# Editing a minibinder against an HsdR N-terminal domain protein

The starting design is a 79-residue helical minibinder that sits on its target mainly through helix 3, with some help from helix 2. The target is a type I restriction enzyme HsdR N-terminal domain-containing protein from Saprospiraceae. Every structure and outcome here is a computational prediction, and none comes from an assay.

Target sequence: MISLQHIDLLSLQSGLKYGKDENGIAVVFDRVRRKNVRATPEEIVRQLWIIYFLENLKLNPKLIAVERSFMIQGRQRRFDLVIFDKTAKPVLLAEFKAPEVKVTQLTFDQIGHYNMELRVPYALVSNGSQHYCFVIDDEKRGFEFLTEIPLSPRNGT

Starting binder: DDEINKELRAFLKKLSKKELKKALKILKPLMKVFEKMQDLKEIFHDDDDDDDDDDIFAQAQIEFMLIYMMVQQVLNQMQ

Predicted structure:
Amino acid sequence: MISLQHIDLLSLQSGLKYGKDENGIAVVFDRVRRKNVRATPEEIVRQLWIIYFLENLKLNPKLIAVERSFMIQGRQRRFDLVIFDKTAKPVLLAEFKAPEVKVTQLTFDQIGHYNMELRVPYALVSNGSQHYCFVIDDEKRGFEFLTEIPLSPRNGT
Amino acid sequence: DDEINKELRAFLKKLSKKELKKALKILKPLMKVFEKMQDLKEIFHDDDDDDDDDDIFAQAQIEFMLIYMMVQQVLNQMQ
């Protein structure tokens, strides 16, 4: 099990844009949804990842969806973030946790099952400090952990 | 804030694995306390003087969450 420890999300925190809504509730700006959202610990992890995708990987924000649902075996399943290719096919499913939540093997098994059902090759799981990216291996019916997130503008993402 | 974060990271890098793990054990319940203080403030919403207050408990929760992430990051780099 190999983590992406070279990724420093905290170095991106200056890119977070905080505010308050009309009720005084703390919010943070979401560049993908182009609106303010409630600033919970899990949401901050998601927003740091959005900054990483847009600034470090230079991905197209129009190919990123937040809290997107898919029909799987007749039921809706919602994913924290989805990245699509230029043909509008999903290529990466992401799940984010608050920093104090431990990332476990059960987490990988659950998201990997959805990747197989939806034929989505990549998954990302992160609690802000521990990050894992893996690819579905259809031949071995398993996962291979990656040392990099294999997305870039050159690859149609 | 960037200068404060650099100083905090440098301080954390001088700590042992045991000290960093103790810091995580302290920070986690503090974040929960601020979460519960937010819940209590919403339940006892019977005054209108919060116009001069920011959401101080949410801000504190987020600040401690960011410190928690930094401690975990430093701890992970010691492997």

Along the binder's helix 3, Ile62, Met65, Met69 and Met70 cover a largely nonpolar target surface that includes Leu10, Tyr18, Pro41, Ile44 and Pro99. From helix 2, Lys28 rests against the target's Glu100, and Glu42 forms a salt bridge with its Arg38.

Each round edits the best binder so far, the parent sequence, and is compared with it. Edited residues are always the binder's, and the partners they touch are the target's.

## Round 1: R9H, M69E, Q72D

Arg9 in helix 1 grazes the target's Asp8 and Leu10. In helix 3, Met69 lies against Leu10, Pro99 and Gly128, and Gln72 against Ser129. Should this variant bind worse than the parent sequence?

Yes, far worse by prediction, and it is dropped. No reliable pose emerges, but placing a carboxylate in the nonpolar site of Met69 is a plausible cost.

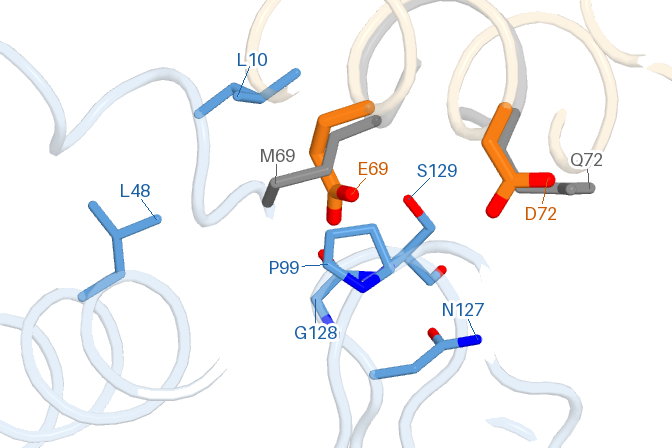
M69E and Q72D, laid onto the earlier pose near Leu10, Pro99 and Ser129, with old side chains gray, new ones orange and target residues blue. These views use one predicted model apiece and draw its polar contacts as dashes; some don't hold up in repeat predictions, and the text doesn't count them.

## Round 2: D2S, K28E, Q73F

Asp2 in helix 1 brushes the target's Ser14, Lys28 meets Glu100, and Gln73 in helix 3 hydrogen-bonds to Asp8. Do these edits damage binding?

They do: predicted binding suffers, and the parent sequence stays. The placement is uncertain, though Glu28 could repel the target's Glu100, and phenylalanine cannot replace the hydrogen bond.

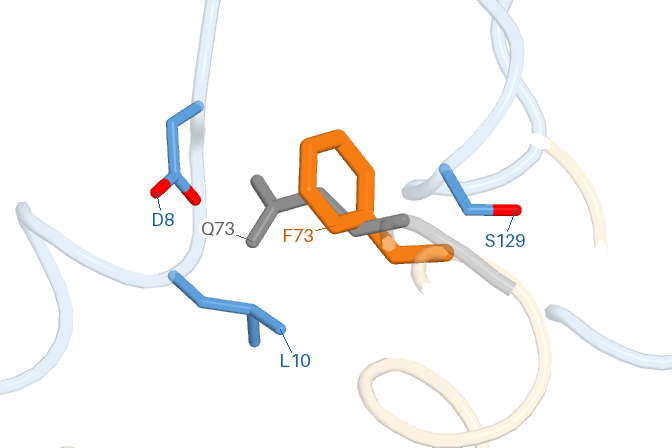
Q73F with the target's Asp8, Leu10 and Ser129.

## Round 3: R9Q, D54E, D55N, Q61K

Arg9 is marginal, as are helix 3's Asp54, near the target's Lys20, and Asp55, near Gly24 to Ala26. Gln61 leans on Pro41. What outcome should we expect?

Probably greatly diminished binding, so the edits are discarded. There is no dependable pose to explain it, although losing an acid and adding a lysine may be unfavorable near the target's Lys20.

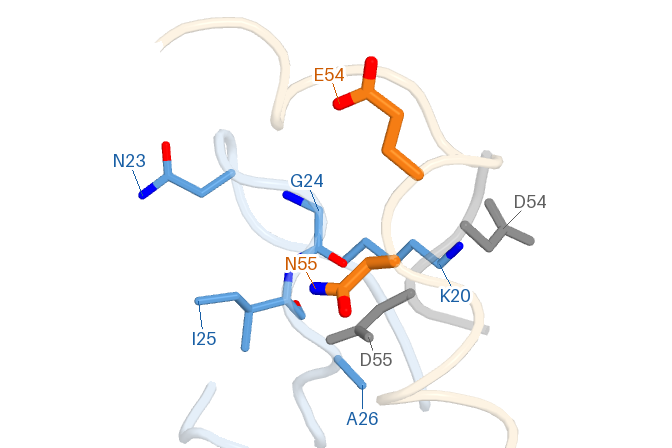
D54E and D55N with the target's Lys20 and Asn23 to Ala26.

## Round 4: S16T, E42A, M65I

Ser16, in a loop, has no lasting contact. Glu42 pairs with the target's Arg38, and Met65 covers Pro41, Ile44 and Pro99. How does binding shift, if at all?

The prediction shifts upward, and this becomes the parent sequence. Thr16 stays clear, Ala42 rests on the target's Ile25, and Ile65 keeps Pro41 and Ile44. The binder's Lys32 gains a salt bridge to Glu100, while its Gln38 meets Ile25 and hydrogen-bonds to the Ala26 backbone. Smaller side chains may let helix 2 settle closer, though no edit can be singled out.

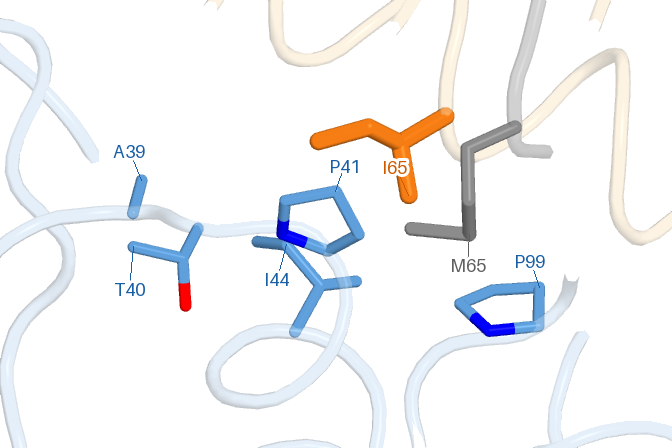
M65I with the target's Pro41, Ile44 and Pro99.

## Round 5: K28Y, Q61Y, Q72K

Lys28 still touches the target's Glu100. Gln61 now hydrogen-bonds to the Ala39 backbone, and Gln72 to Ser129 and the Pro99 backbone. Do these edits impair binding?

No, they improve predicted binding, and all three carry forward. Tyr28 lies against the target's Glu100, and the binder's Met31 gains contact with Pro41. Yet Tyr61 and Lys72 only skim the surface, without the old hydrogen bonds, so the contacts explain the gain poorly.

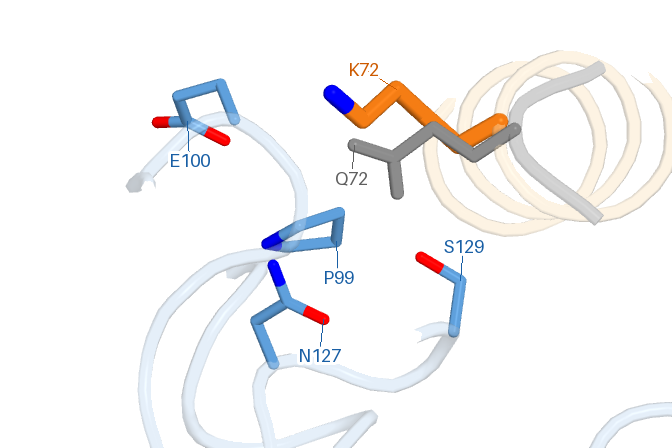
Q72K with the target's Pro99, Glu100 and Ser129.

## Round 6: R9Y, E63I, L66F

Arg9 remains peripheral. In helix 3, Glu63 hydrogen-bonds to the target's Tyr18, and Leu66 sits against Gln13 and Leu16. Would the binder bind better or worse?

Neither: the prediction is similar, and the parent sequence is retained. Phe66 additionally reaches the target's Leu10, Tyr18 and Ile44. However, Tyr9 and Ile63 make no stable contact, and the binder's Asp54, Ile62 and Met69 each lose a partner. Gains and losses may cancel.

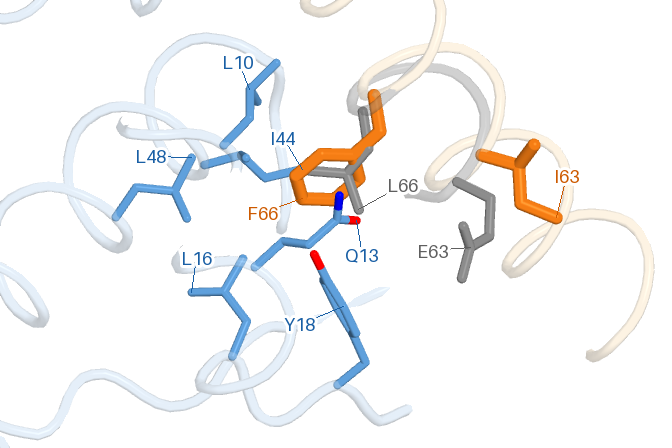
L66F and E63I with the target's Leu10, Gln13, Leu16, Tyr18 and Ile44.

## Round 7: M31F, Q38M, D55N

In helix 2, Met31 touches the target's Pro41, and Gln38 contacts Ile25 and bonds to the Ala26 backbone. Asp55 now forms a salt bridge with Lys20. Should we expect this variant to bind worse?

Yes, it is modelled as weaker and is set aside. All three replacements still touch their partners, but the hydrogen bond and salt bridge are gone. Contact alone may not make up for these polar interactions.

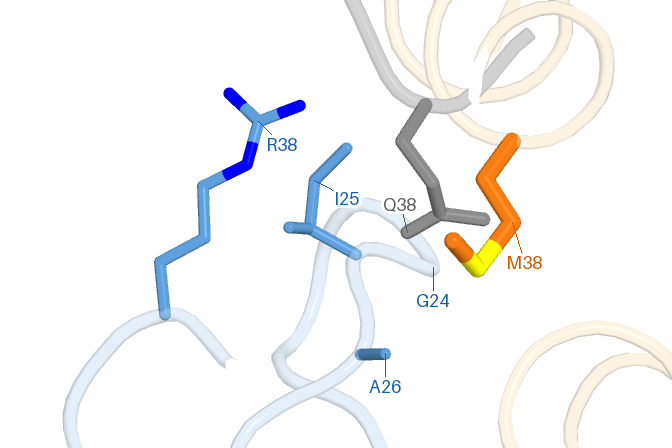
Q38M with the target's Gly24, Ile25, Ala26 and Arg38.

## Round 8: R9N, Q38L, K41T

Arg9 skirts the target's Asp8 and Leu10. Gln38 holds the Ala26 backbone, and both it and Lys41 in helix 2 rest on Ile25. Is binding damaged?

It is, severely in the prediction, so nothing is kept. Asn9 and Thr41 find no steady partner, and Leu38 only brushes the target's Gly24 and Ala26. Helix 2 appears to lose its hold on this loop.

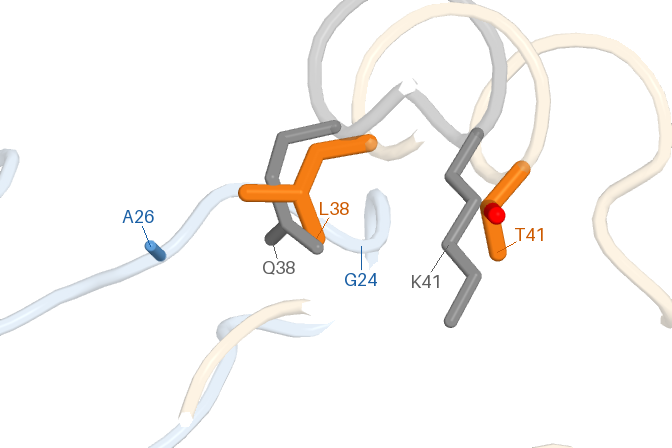
Q38L and K41T near the target's Gly24 and Ala26, with the old binder laid onto the new pose.

## Round 9: H45S, A58I, K72R

His45, in a loop, grazes the target's Asn23. Ala58 in helix 3 fits against Lys20 and Ala26, while Lys72 skims Pro99 and Ser129. What is the expected result?

Probably unchanged binding, and the parent sequence stands. Ser45 lets go and Arg72 stays marginal. Ile58 adds the target's Gly19, and the binder's Tyr61 bonds to the Ala39 backbone, but its Asp54, Asp55 and Ile62 each lose a contact. Extra bulk may simply displace neighbors.

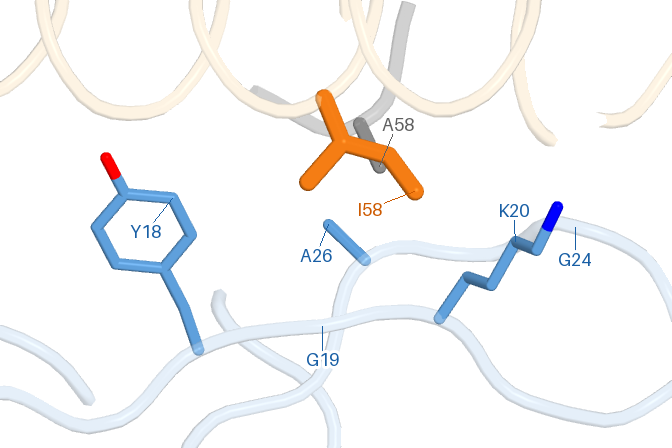
A58I with the target's Gly19, Lys20 and Ala26.

## Round 10: D54E, D55E, I62M, L66Q

Asp54 lies against the target's Lys20 and Gly24, and Asp55 pairs with Lys20. Ile62 covers Tyr18, Ala26 and Ala39, and Leu66 covers Gln13 and Leu16. Which way does binding move, if at all?

Sharply downward in the prediction, and the variant is dropped. Glu54 keeps its contacts, Glu55 loses the salt bridge, and Met62 trades the target's Ala26 for Ile44. Gln66 hydrogen-bonds to Gln13 but leaves Leu16, and the binder's Glu63 loses its bond to Tyr18. Disturbed nonpolar packing is a likely contributor.

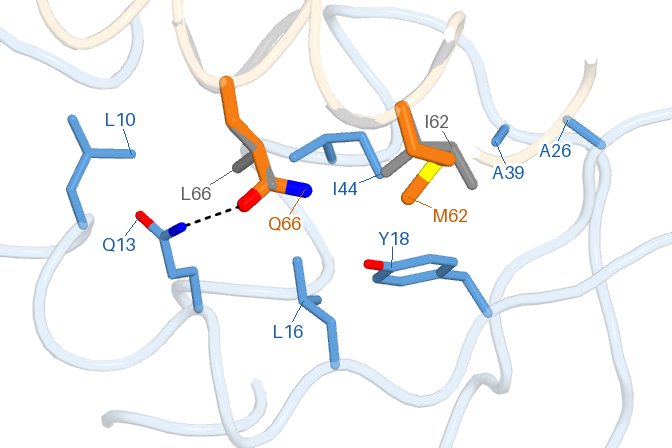
I62M and L66Q with the target's Gln13, Leu16, Tyr18, Ala26 and Ile44.

## Round 11: E35Q, E63Y, M69G

Glu35 in helix 2 touches the target's Pro41 and sits near the like-charged Glu100. Glu63 bonds to Tyr18, and Met69 spans Leu10, Val45, Leu48, Pro99 and Gly128. Is binding impaired?

Yes, predicted binding is impaired, and we keep the parent sequence. All three new residues make only glancing contact, and the binder's Met70 loses the target's Leu10. Glycine probably leaves the pocket empty and may also loosen the helix.

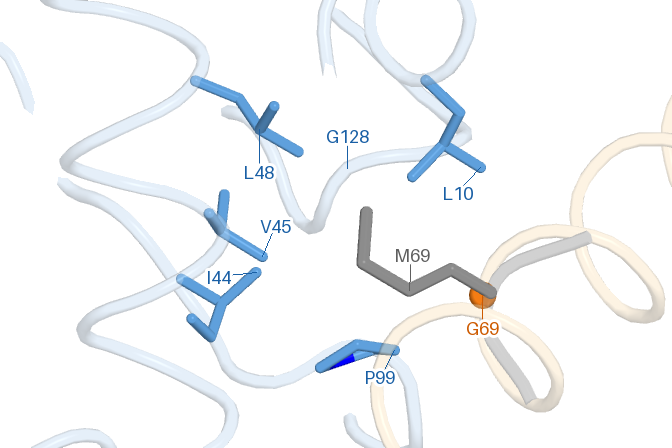
M69G with the target's Leu10, Val45, Leu48, Pro99 and Gly128.

## Round 12: H45Q, D51P, D55E, M69I

His45 brushes the target's Asn23, and Asp51, early in helix 3, brushes Lys20. Asp55 forms its salt bridge, and Met69 occupies the pocket between Leu10 and Pro99. Is binding better or worse afterward?

Better, by prediction, making this the new parent sequence. Gln45 settles on the target's Asn23, and the binder's Lys41 gains Gly24. Pro51 stays marginal, Glu55 touches Lys20 without a salt bridge, and Ile69 keeps Leu10, Pro99 and Gly128 but not Val45 or Leu48. A closer fit at the loop may be responsible. D55E also appeared in round 10, so it cannot alone explain both outcomes.

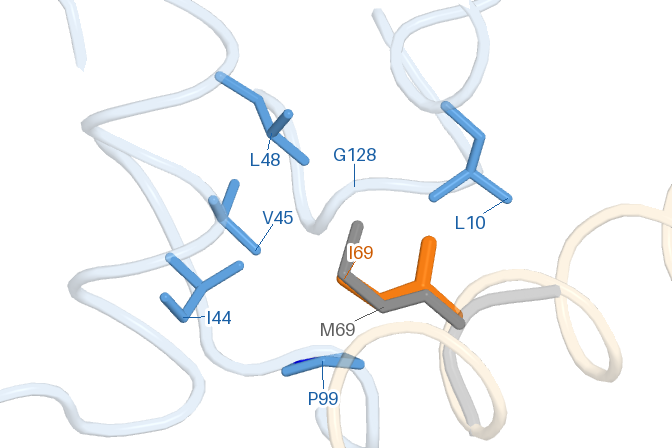
M69I with the target's Leu10, Val45, Leu48, Pro99 and Gly128.

## Round 13: R9I, Y28Q, Y68W, Q73R

Arg9 now forms a salt bridge with the target's Asp8, which Gln73 hydrogen-bonds. Tyr28 lies on Glu100, and Tyr68 in helix 3 on Pro99 and Glu100. Should this variant fall below the parent sequence?

Yes, its computed binding is weaker, and it is discarded. Ile9 and Gln28 disengage, Trp68 keeps the same partners, and Arg73 takes over the salt bridge. The binder's Glu35 now sits near the target's Glu100, so repulsion and lost packing there may both contribute.

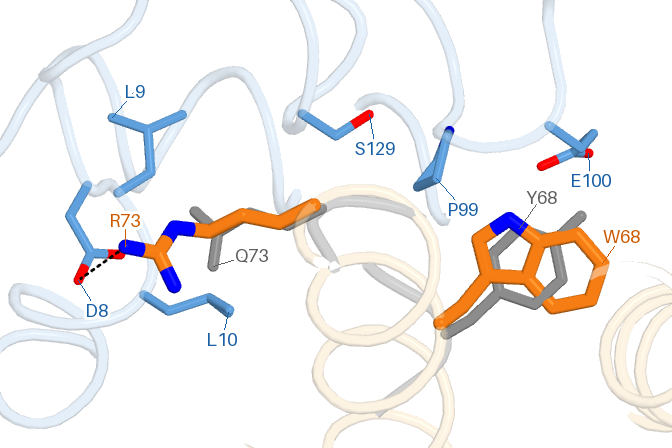
Q73R and Y68W with the target's Asp8, Pro99 and Glu100.

## Round 14: E35H, K41Y, E55D

Glu35 lightly touches the target's Arg38 and Pro41, Lys41 lies along Gly24 and Ile25, and Glu55 meets Lys20. Do the edits harm binding?

They do: modelled binding suffers, and the parent sequence remains. His35 is marginal and Asp55 still touches the target's Lys20. Tyr41 leaves the loop, and the binder's Lys32 loses its salt bridge, suggesting that helix 2 sits less well.

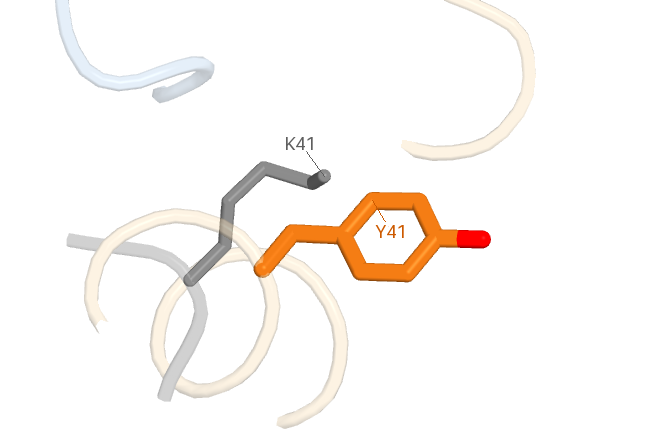
K41Y, with the old binder laid onto the new pose and no target residue near enough to draw.

## Round 15: R9Y, K32N, K41V

Arg9 pairs with the target's Asp8, Lys32 in helix 2 pairs with Glu100, and Lys41 rests on Gly24 and Ile25. What should we expect?

Probably much weaker binding, so none of the edits is kept. All three positions lose steady contact, although the binder's Ala42 gains the target's Asn23. R9Y was part of the neutral round 6, which points toward the lysines, but Arg9 had no salt bridge to lose then.

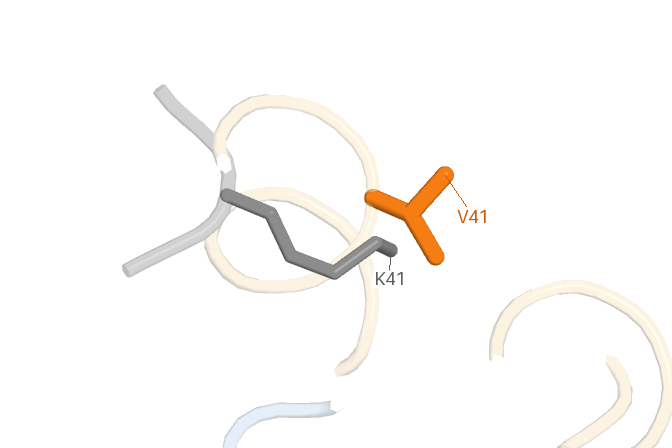
K41V, with the old binder laid onto the new pose and no target residue close enough to show.

## Round 16: D54T, I62T, E63N

Asp54 contacts the target's Lys20 and Gly24. Ile62 spans Tyr18, Ala26, Ala39 and Ile44, while Glu63 now only grazes Tyr18. Does binding shift?

It shifts steeply downward in the model, and the variant is set aside. Thr54 keeps only the target's Lys20, Thr62 only Tyr18, and Asn63 nothing stable. The binder's Lys32 and Lys41 also let go. Threonine is probably too small and polar for position 62.

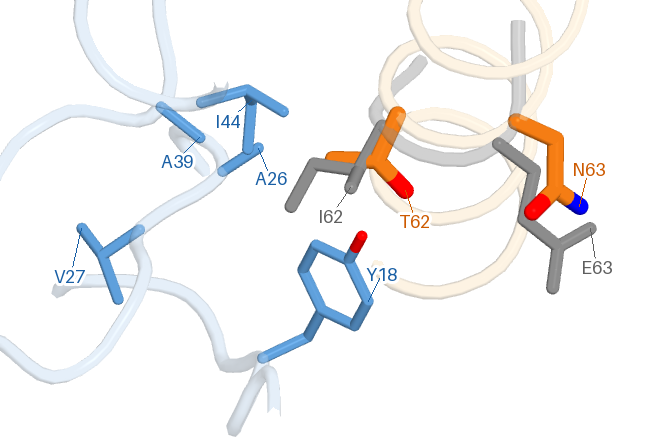
I62T and E63N with the target's Tyr18, Ala26, Ala39 and Ile44.

## Round 17: E35Y, K41R, A42D

Glu35 skims the target's Arg38 and Pro41. Lys41 lies on Gly24 and Ile25, and Ala42 on Ile25. Do these edits impair binding?

Yes, predicted binding is badly impaired, and the parent sequence stays. Tyr35 gains contact with the target's Arg38 and Thr40, but Arg41 disengages, Asp42 only brushes Asn23, and the binder's Lys32 loses its salt bridge. An acid may fit poorly against the nonpolar Ile25, consistent with the gain when Glu42 was removed in round 4.

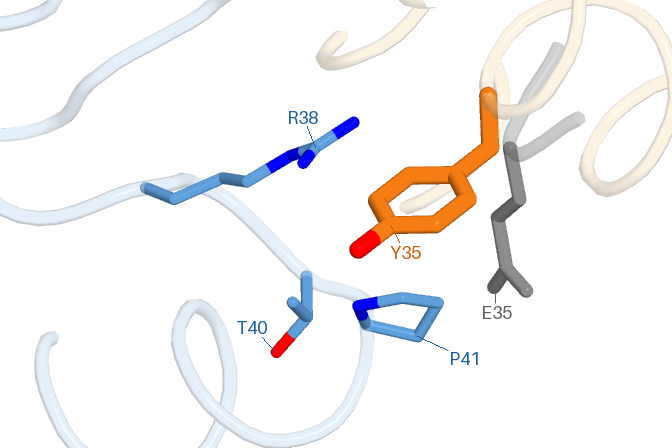
E35Y with the target's Arg38, Thr40 and Pro41.

## The resulting design

The best design comes from round 12 and also carries the edits of rounds 4 and 5. It is predicted to bind far better than the start, with a confidently modelled interface.

Final binder: DDEINKELRAFLKKLTKKELKKALKILYPLMKVFEKMQDLKAIFQDDDDDPDDDEIFAQAYIEFILIYIMVKQVLNQMQ

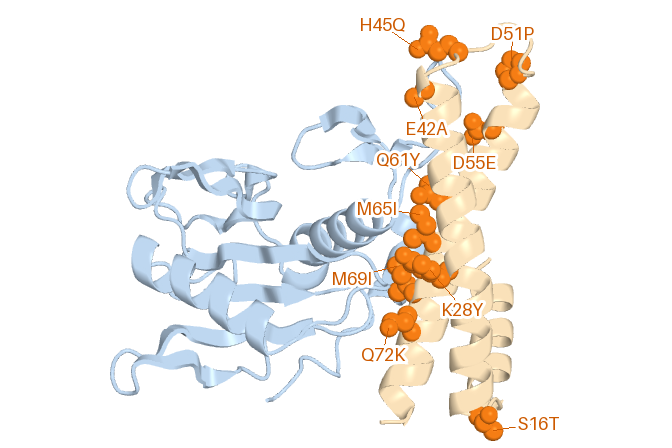
The whole final complex, with the target pale blue, the binder pale orange and side chains that differ from the start as orange spheres.

## What this target wants

Because edits always came in groups, the preferences at single positions are inferences. The predictions favor a nonpolar face on the binder's helix 3: isoleucine at 62, 65 and 69, with Leu66 and Met70, covering the target's Leu10, Leu16, Tyr18, Pro41, Ile44 and Pro99. Sets that add bulk at 58 or 66 bring no net gain.

At the target's loop from Lys20 to Ala26, they favor the binder's Gln38 for its backbone hydrogen bond, Lys41 lying alongside, a small Ala42, Gln45, and acids at 54 and 55. Every set that replaces Lys41 fares worse, even with arginine. Elsewhere, the favored binder puts Tyr28, Lys32 and Tyr68 at the target's Glu100, Arg9 and Gln73 at its Asp8, and Asp39 at its Arg38.

The predictions disfavor charge or glycine at binder position 69, polar residues at 62 and 66, acids at 28 and 42, and side chains at 38 that give up the hydrogen bond.